# Tuning a nanobody against a DUF5130 protein

The target is a DUF5130 family protein from Actinomycetota, possibly a single domain of it.

Target sequence: MLAGDSLTTDDVERIEVTVARERARCGVDFSVYVGALEQGRDTALALHAELGEAADDAVLVAVDPGARSTEIVTGAKARRWVDDRACALAALAMISSLSGGDLVGGICHGLTTLGDQARHPQALHTDQP

The site combines a β-strand, two neighboring helices and a loop near the N-terminus. The binder is a nanobody that meets it through its third complementarity-determining region, CDR3.

Starting nanobody: QVQLQESGGGLVQSGGSLRLSCAASRNIFIPNEMGWYRQAPGNQRELVASITSNGITDYVDSVKGRFTISRDIAENTVYLQMNSLNPEDTAVYYCKGTLRGSSVRVEYWGKGTQVTVSS

A model of the two together, with the target as the first chain:
Amino acid sequence: MLAGDSLTTDDVERIEVTVARERARCGVDFSVYVGALEQGRDTALALHAELGEAADDAVLVAVDPGARSTEIVTGAKARRWVDDRACALAALAMISSLSGGDLVGGICHGLTTLGDQARHPQALHTDQP
Amino acid sequence: QVQLQESGGGLVQSGGSLRLSCAASRNIFIPNEMGWYRQAPGNQRELVASITSNGITDYVDSVKGRFTISRDIAENTVYLQMNSLNPEDTAVYYCKGTLRGSSVRVEYWGKGTQVTVSS
Repeated sequence: MLAGDSLTTDDVERIEVTVARERARCGVDFSVYVGALEQGRDTALALHAELGEAADDAVLVAVDPGARSTEIVTGAKARRWVDDRACALAALAMISSLSGGDLVGGICHGLTTLGDQARHPQALHTDQP
Repeated sequence: QVQLQESGGGLVQSGGSLRLSCAASRNIFIPNEMGWYRQAPGNQRELVASITSNGITDYVDSVKGRFTISRDIAENTVYLQMNSLNPEDTAVYYCKGTLRGSSVRVEYWGKGTQVTVSS
């Protein structure tokens, strides 16, 4: 069960298009990692912190294809728009697609679910209280 | 499905040289950054050298001046020239590729190749 599911350049571009679309829809900065998560969530937290000054505004979606696991890390400011429930729903959506062997589809489904659950969509923003 | 394949390992006497190669399959364009890592028994895997697609290199201090990383863009291959080898260089050497987009980071690992340096 080694991670034999490698992404091609085309696959990365498909994910990039989805990230851009969801950012345009909801105003949230998504970042995606595909690779080993050797210490699970601790590895995902470290990857999120590597975003530096951007980390607080970012949501990291981390996927380990070999372990068939996902971690979603929300920055402190991003949690205003993407809460723990949104992350749980997205993780569930991703696990369903990953179980069917569709890595790219799973990642994109998770991103779309996060965008759907976000409370401050940039493209639909009209009035503020 | 993309894989990285290392070759060129083997047994060499102290003071000798080896050249490792890592080839990526033709379904991946060259990753933004390629690197060599090594792992001796009972130890953590450590970075040895890295190279970007535009040729910027970096090395861990213990190999500076002895090892040289290079890449052949046309052959989609990265090399590690290892000179003045000593027994402490004995390890499994792994190739790693990193593909970075603006919002996506993908990491690939090879299967590893054994390097053994005898006294």

Numbering runs sequentially along each chain rather than by an antibody scheme. All structures and effects described here are predictions from a model, and none has been checked by experiment. Each design adds a mutation to the running best, initially the starting nanobody, and the mutation is kept only if the design ranks higher.

## L99P

What happens when proline replaces Leu99 in the binder's CDR3?

The design ranks far lower. Leucine rests against target Val12, whereas the proline variant cannot be placed reliably on the target. Proline restricts the backbone and lacks an amide hydrogen, so it may distort the loop.

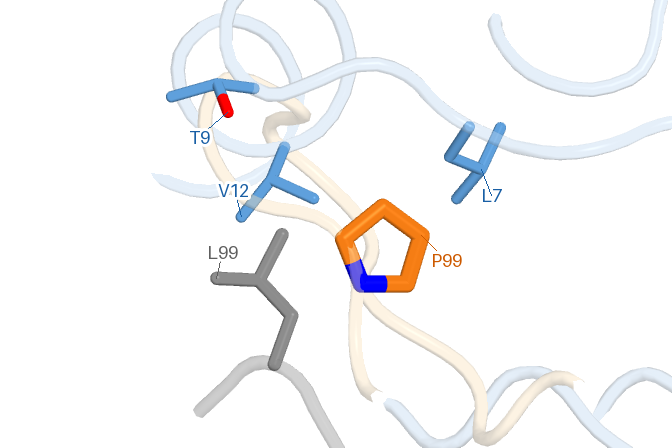
L99P laid onto the earlier pose, with the old side chain gray, the new one orange, and target Leu7, Thr9 and Val12 blue. Throughout, dashed lines are the polar contacts of just the one model drawn; the description keeps to bonds found in a majority of the models.

## V104E

How does glutamate fare in place of CDR3 Val104?

Predicted binding is sharply reduced. Valine nestles among target Val12, Ile15, Glu16 and Val32, and its backbone hydrogen-bonds to Glu16. With glutamate, no dependable binding arrangement emerges. Burying a charge in this largely nonpolar groove is probably costly.

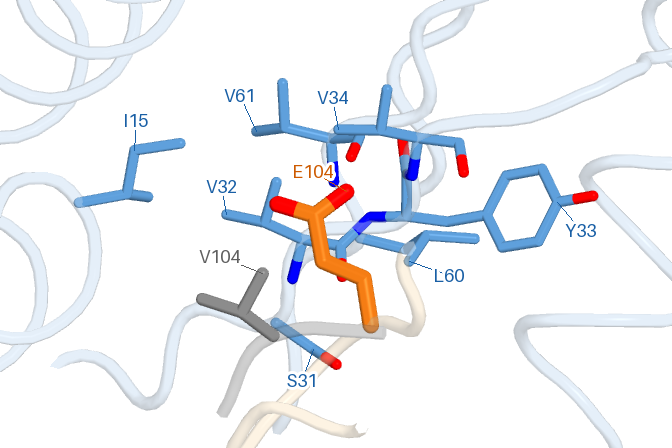
V104E superimposed on the earlier pose, near target Ile15 and Ser31 to Val34.

## R105M

What follows from exchanging CDR3 Arg105 for uncharged methionine?

The ranking is about the same. The salt bridge to target Glu50 disappears, but methionine still lies against target Tyr33 and keeps the backbone hydrogen bonds to Val32 and Val34. This strand pairing seems able to hold without the charge.

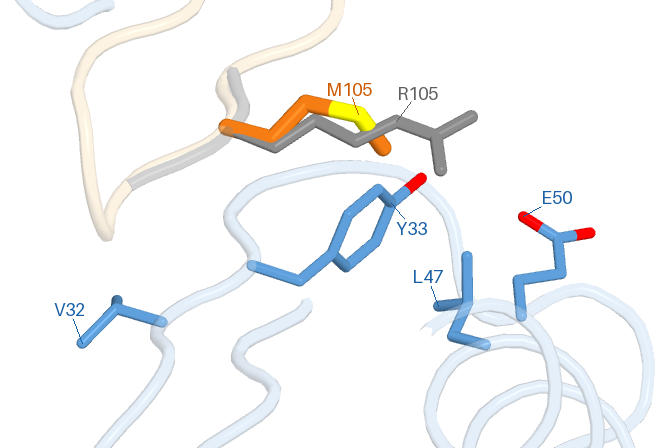
R105M beside target Val32, Tyr33, Leu47 and Glu50.

## Y108P

What does proline do in place of Tyr108, at the end of CDR3?

Predicted binding is essentially unchanged. Tyrosine leans on target Ser6, while proline makes no lasting contact, which suggests that this peripheral interaction contributes little.

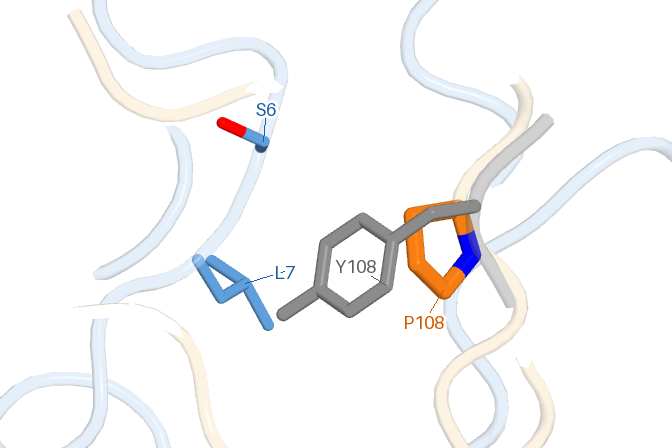
Y108P near target Ser6 and Leu7.

## L99V

Does shortening binder Leu99 to valine change the ranking?

The design comes out about level, although the contact with target Val12 is lost. Proline's large penalty here therefore more likely reflects its backbone effects than the missing leucine contact.

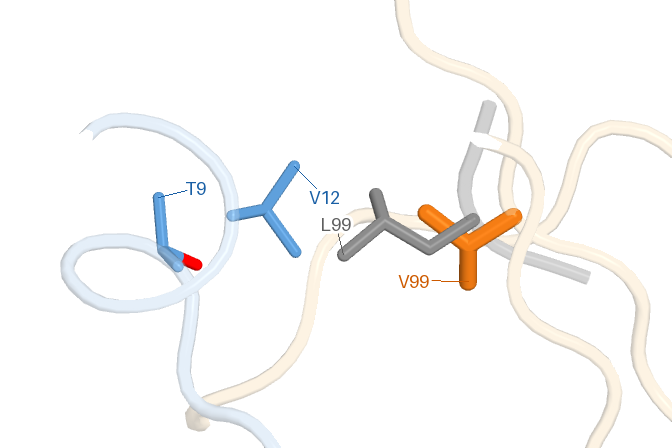
L99V with target Thr9 and Val12.

## E107W

How does tryptophan compare with Glu107 in CDR3?

It comes out behind in the prediction. Tryptophan keeps the packing against target Tyr33 and the backbone bond to Val34, and reaches Leu47, but gives up glutamate's hydrogen bond to Tyr33. Binder Arg105 shifts from target Tyr33 to Leu47, and binder Val104 loses touch with target Val32. The added bulk may unsettle more than it contributes.

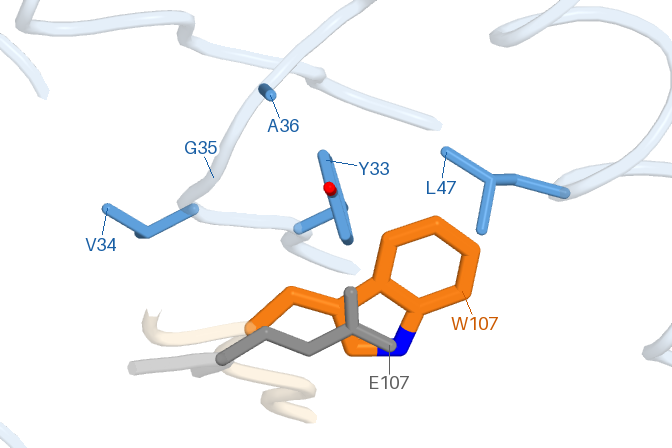
E107W among target Tyr33, Val34 and Leu47.

## V104F

What is the effect of phenylalanine at binder position 104?

Predicted binding stays about the same. The ring touches the same groove residues as valine, though the hydrogen bonds from binder positions 102 to 104 to target Glu16 are lost. Its nonpolar surface may compensate, as may a new contact between binder Gln3 and target Ser6.

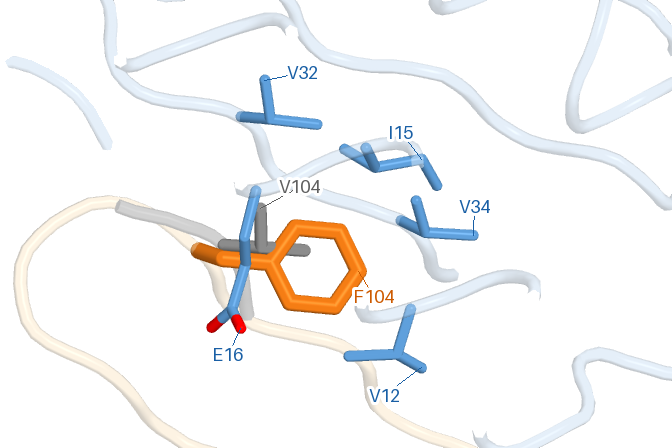
V104F amid target Val12, Ile15, Glu16 and Val32.

## V106W

What comes of enlarging CDR3 Val106 to tryptophan?

The design ranks alongside the running best. Like valine, tryptophan sits against target Leu7 and Val34, and it extends to target Leu103. Binder Val104 meanwhile parts from target Val32, so gain and loss may cancel.

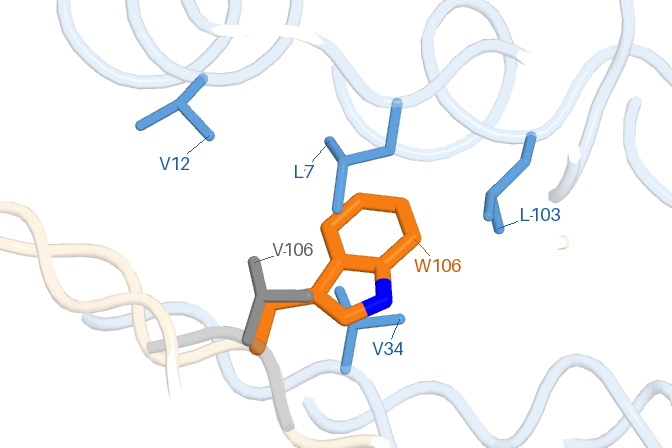
V106W with target Leu7, Val12, Val34 and Leu103.

## V104R

How does the design respond to arginine in place of binder Val104?

It falls far behind in the prediction. Valine's fit in the groove gives way to an uncertain placement of the whole binder. Since both charges fare badly, the likely problem is burying a charge of either sign.

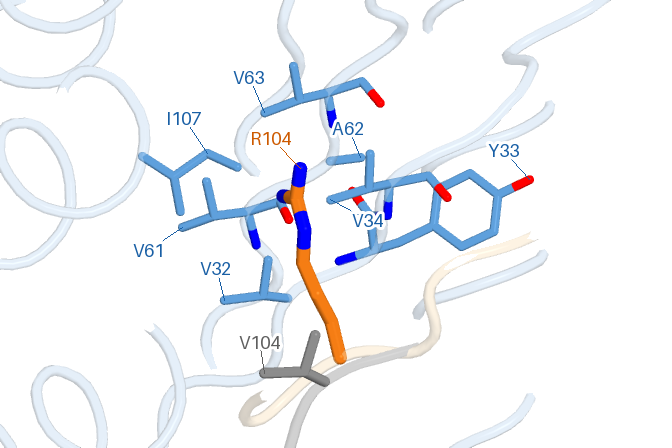
V104R overlaid on the earlier pose, near target Val32, Tyr33, Val34 and Val61.

## G101D

What if CDR3 Gly101 becomes aspartate?

The ranking hardly moves. Glycine only grazes target Glu16, while aspartate brings a like charge close to it. Binder Ser102 loses its hydrogen bonds to that glutamate, and binder Val104 its contact with target Val32. The contacts do not explain why this is tolerated.

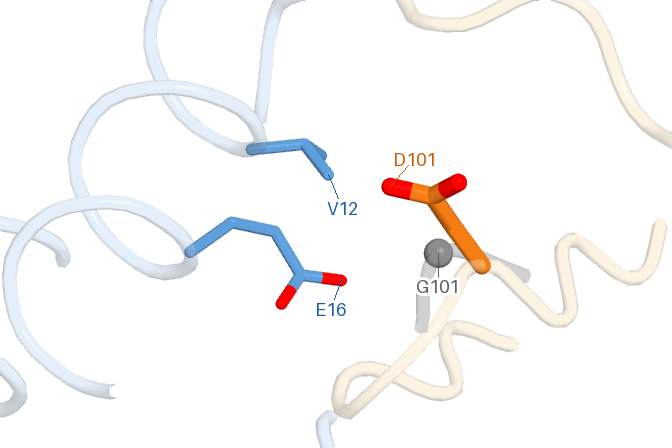
G101D near target Val12 and Glu16.

## G101P

And if binder Gly101 becomes proline?

Predicted binding is reduced. Proline presses more closely on target Glu16, but binder Ser102, Ser103 and Val104 all lose hydrogen bonding to that residue. The rigid ring may hold the turn in a less suitable shape.

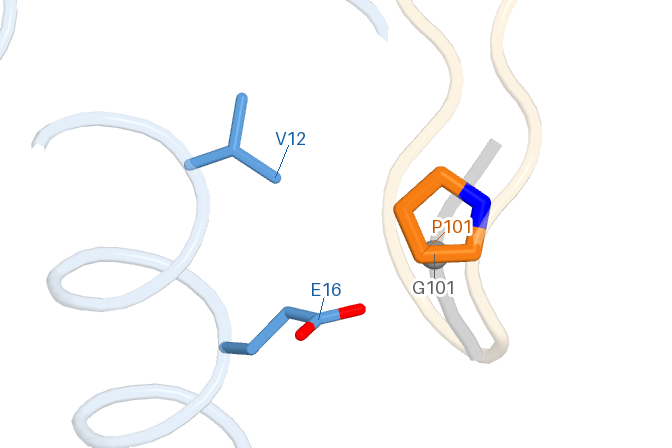
G101P beside target Val12 and Glu16.

## V104Y

Where does a design with tyrosine at binder position 104 rank?

It is roughly even with the running best. Of valine's target partners, only Val12 remains, and binder Ser102 and Ser103 also lose hydrogen bonds to target Glu16. As with phenylalanine, the ring may supply enough nonpolar surface, though the sparser contacts leave this uncertain.

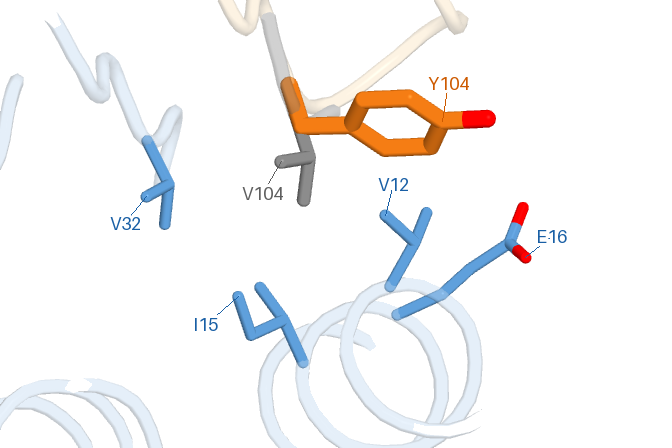
V104Y with target Val12, Ile15, Glu16 and Val32.

## V104S

What does small, polar serine do in place of binder Val104?

The design ranks much lower, and no trustworthy complex is predicted. Serine is uncharged, so charge alone cannot explain this position. Taken together, the variants suggest that the groove needs substantial nonpolar surface without a charged group.

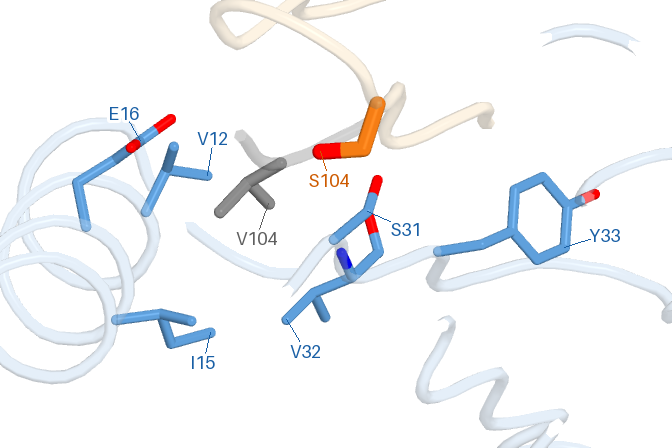
V104S placed on the earlier pose, among target Val12, Ile15, Glu16 and Val32.

## V106I

What happens when binder Val106 grows by one carbon to isoleucine?

The design ranks higher and becomes the running best. Isoleucine keeps valine's target partners, Leu7 and Val34, and the contacts change elsewhere. Binder Gln3 in the framework and Ile28 in CDR1 now touch target Ser6, and CDR1 Phe29 forms a backbone hydrogen bond with target Leu7. Binder Val104 loses its packing on target Val12 and Val32 and its bond to Glu16. The larger side chain may reseat the nanobody so that CDR1 joins the interface.

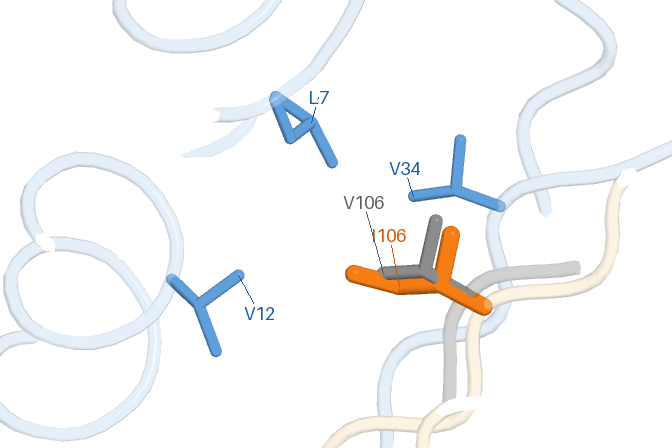
V106I beside target Leu7, Val12 and Val34.

## G101S

With Ile106 carried forward, how does serine fare in place of binder Gly101?

Predicted binding is about unchanged. Serine hydrogen-bonds to target Glu16, which glycine merely brushes, and the backbone of binder Val104 regains its bond there. Binder Ile28 leaves target Ser6, perhaps offsetting these gains. Glycine stays.

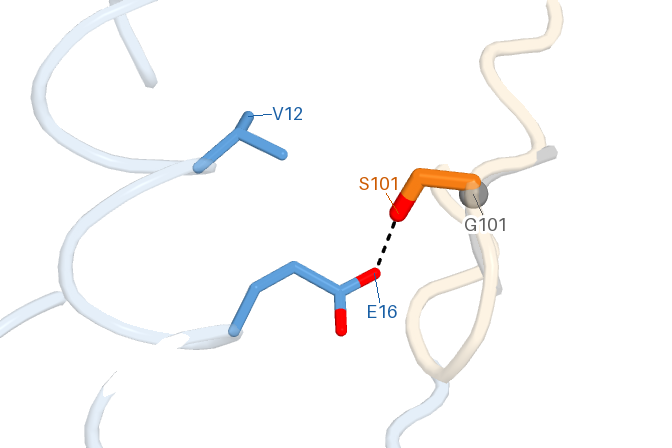
G101S near target Val12 and Glu16.

## N27D

What results from turning CDR1 Asn27 into aspartate?

This design ranks lower. Asparagine skims target Leu7 and Thr8, while aspartate has no persistent partner. Binder Val104 recovers its bond to target Glu16, but the contacts recently gained by binder Gln3, Ile28 and Phe29 vanish. The charge may disturb how CDR1 lies against this acidic stretch of the target.

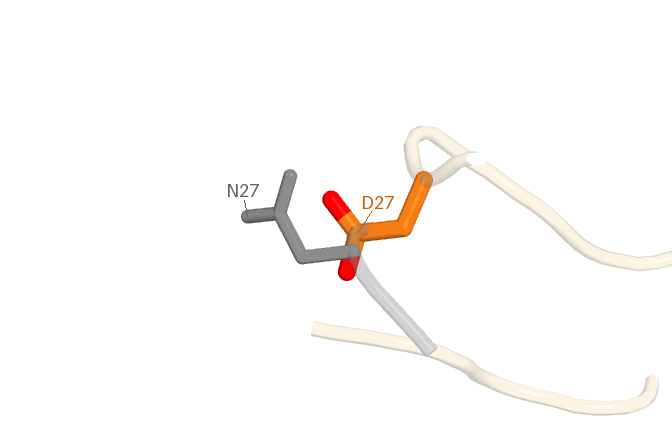
N27D, with no target residue near enough to draw.

## S102R

How does arginine compare with Ser102 in CDR3?

It comes out ahead in the prediction and joins Ile106 in the running best. Serine bonds to target Glu16 through both side chain and backbone. Arginine keeps the backbone bond, lies along Glu16 and forms a salt bridge with target Glu13. Binder Val104 regains its bond to Glu16 as binder Ser103 loses a side-chain bond there. A long, positive side chain plausibly suits this acidic helix face.

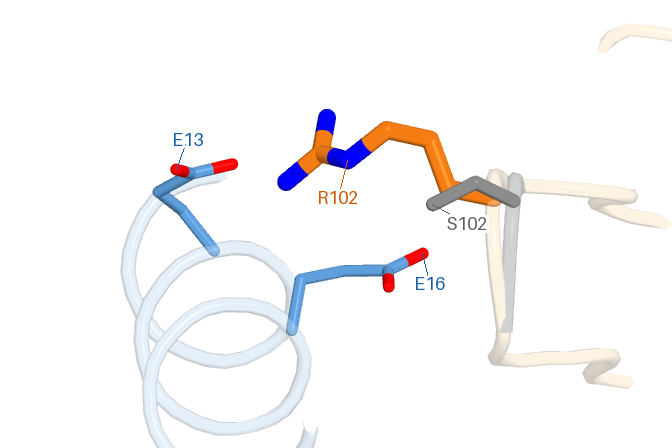
S102R with target Glu13 and Glu16.

## G101S beside Arg102

What does serine at binder position 101 do when its neighbor is arginine?

Predicted binding is reduced, so glycine is retained. Serine again turns a faint contact with target Glu16 into a hydrogen bond, while binder Arg102 adds a salt bridge and binder Ser103 a hydrogen bond to the same residue. However, binder Phe29 comes away from target Val12. That loss may outweigh the polar gains, making a previously neutral mutation costly in this setting.

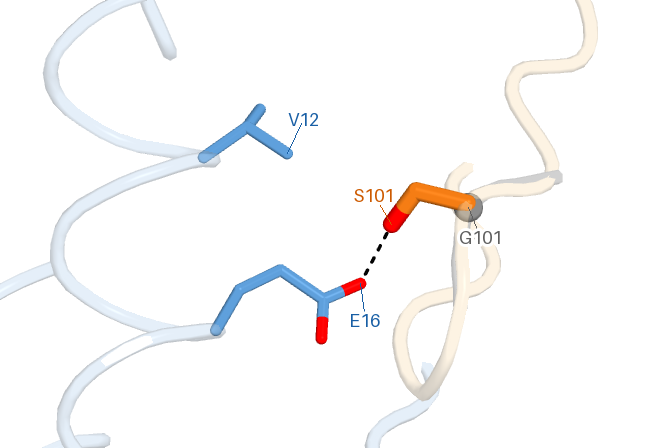
G101S in the Arg102 design, with target Val12 and Glu16.

## The resulting design: V106I+S102R

The best design overall is V106I+S102R, which ranks far higher than the start and has a confidently predicted interface.

Final nanobody: QVQLQESGGGLVQSGGSLRLSCAASRNIFIPNEMGWYRQAPGNQRELVASITSNGITDYVDSVKGRFTISRDIAENTVYLQMNSLNPEDTAVYYCKGTLRGRSVRIEYWGKGTQVTVSS

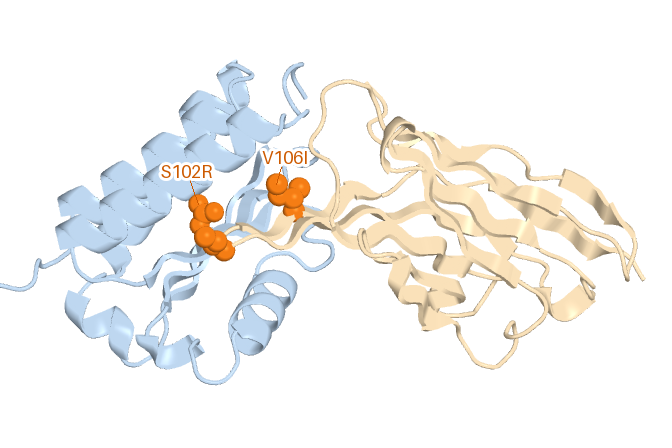
The whole final complex, with the target pale blue, the binder pale orange and the V106I+S102R side chains as orange spheres.

## What this target wants from a binder

The predictions favor a CDR3 that pairs with the target's strand, with the backbone of binder positions 103, 105 and 107 bonding to target Val32 and Val34. Between them, position 104 needs an uncharged, largely nonpolar side chain, with valine, phenylalanine and tyrosine ranking alike. At 106, isoleucine is the best of those tried against target Leu7 and Val34.

Around this core, the predictions favor binder Arg102 facing target Glu13 and Glu16, binder Glu107 bonding to target Tyr33, and binder Phe29 lying against target Leu7 and Val12. The side chains at binder positions 105 and 108 appear less critical.

In the binder, they disfavor charge or serine at 104, proline at 99 or 101, tryptophan at 107, aspartate at 27, and serine at 101 once Arg102 is present.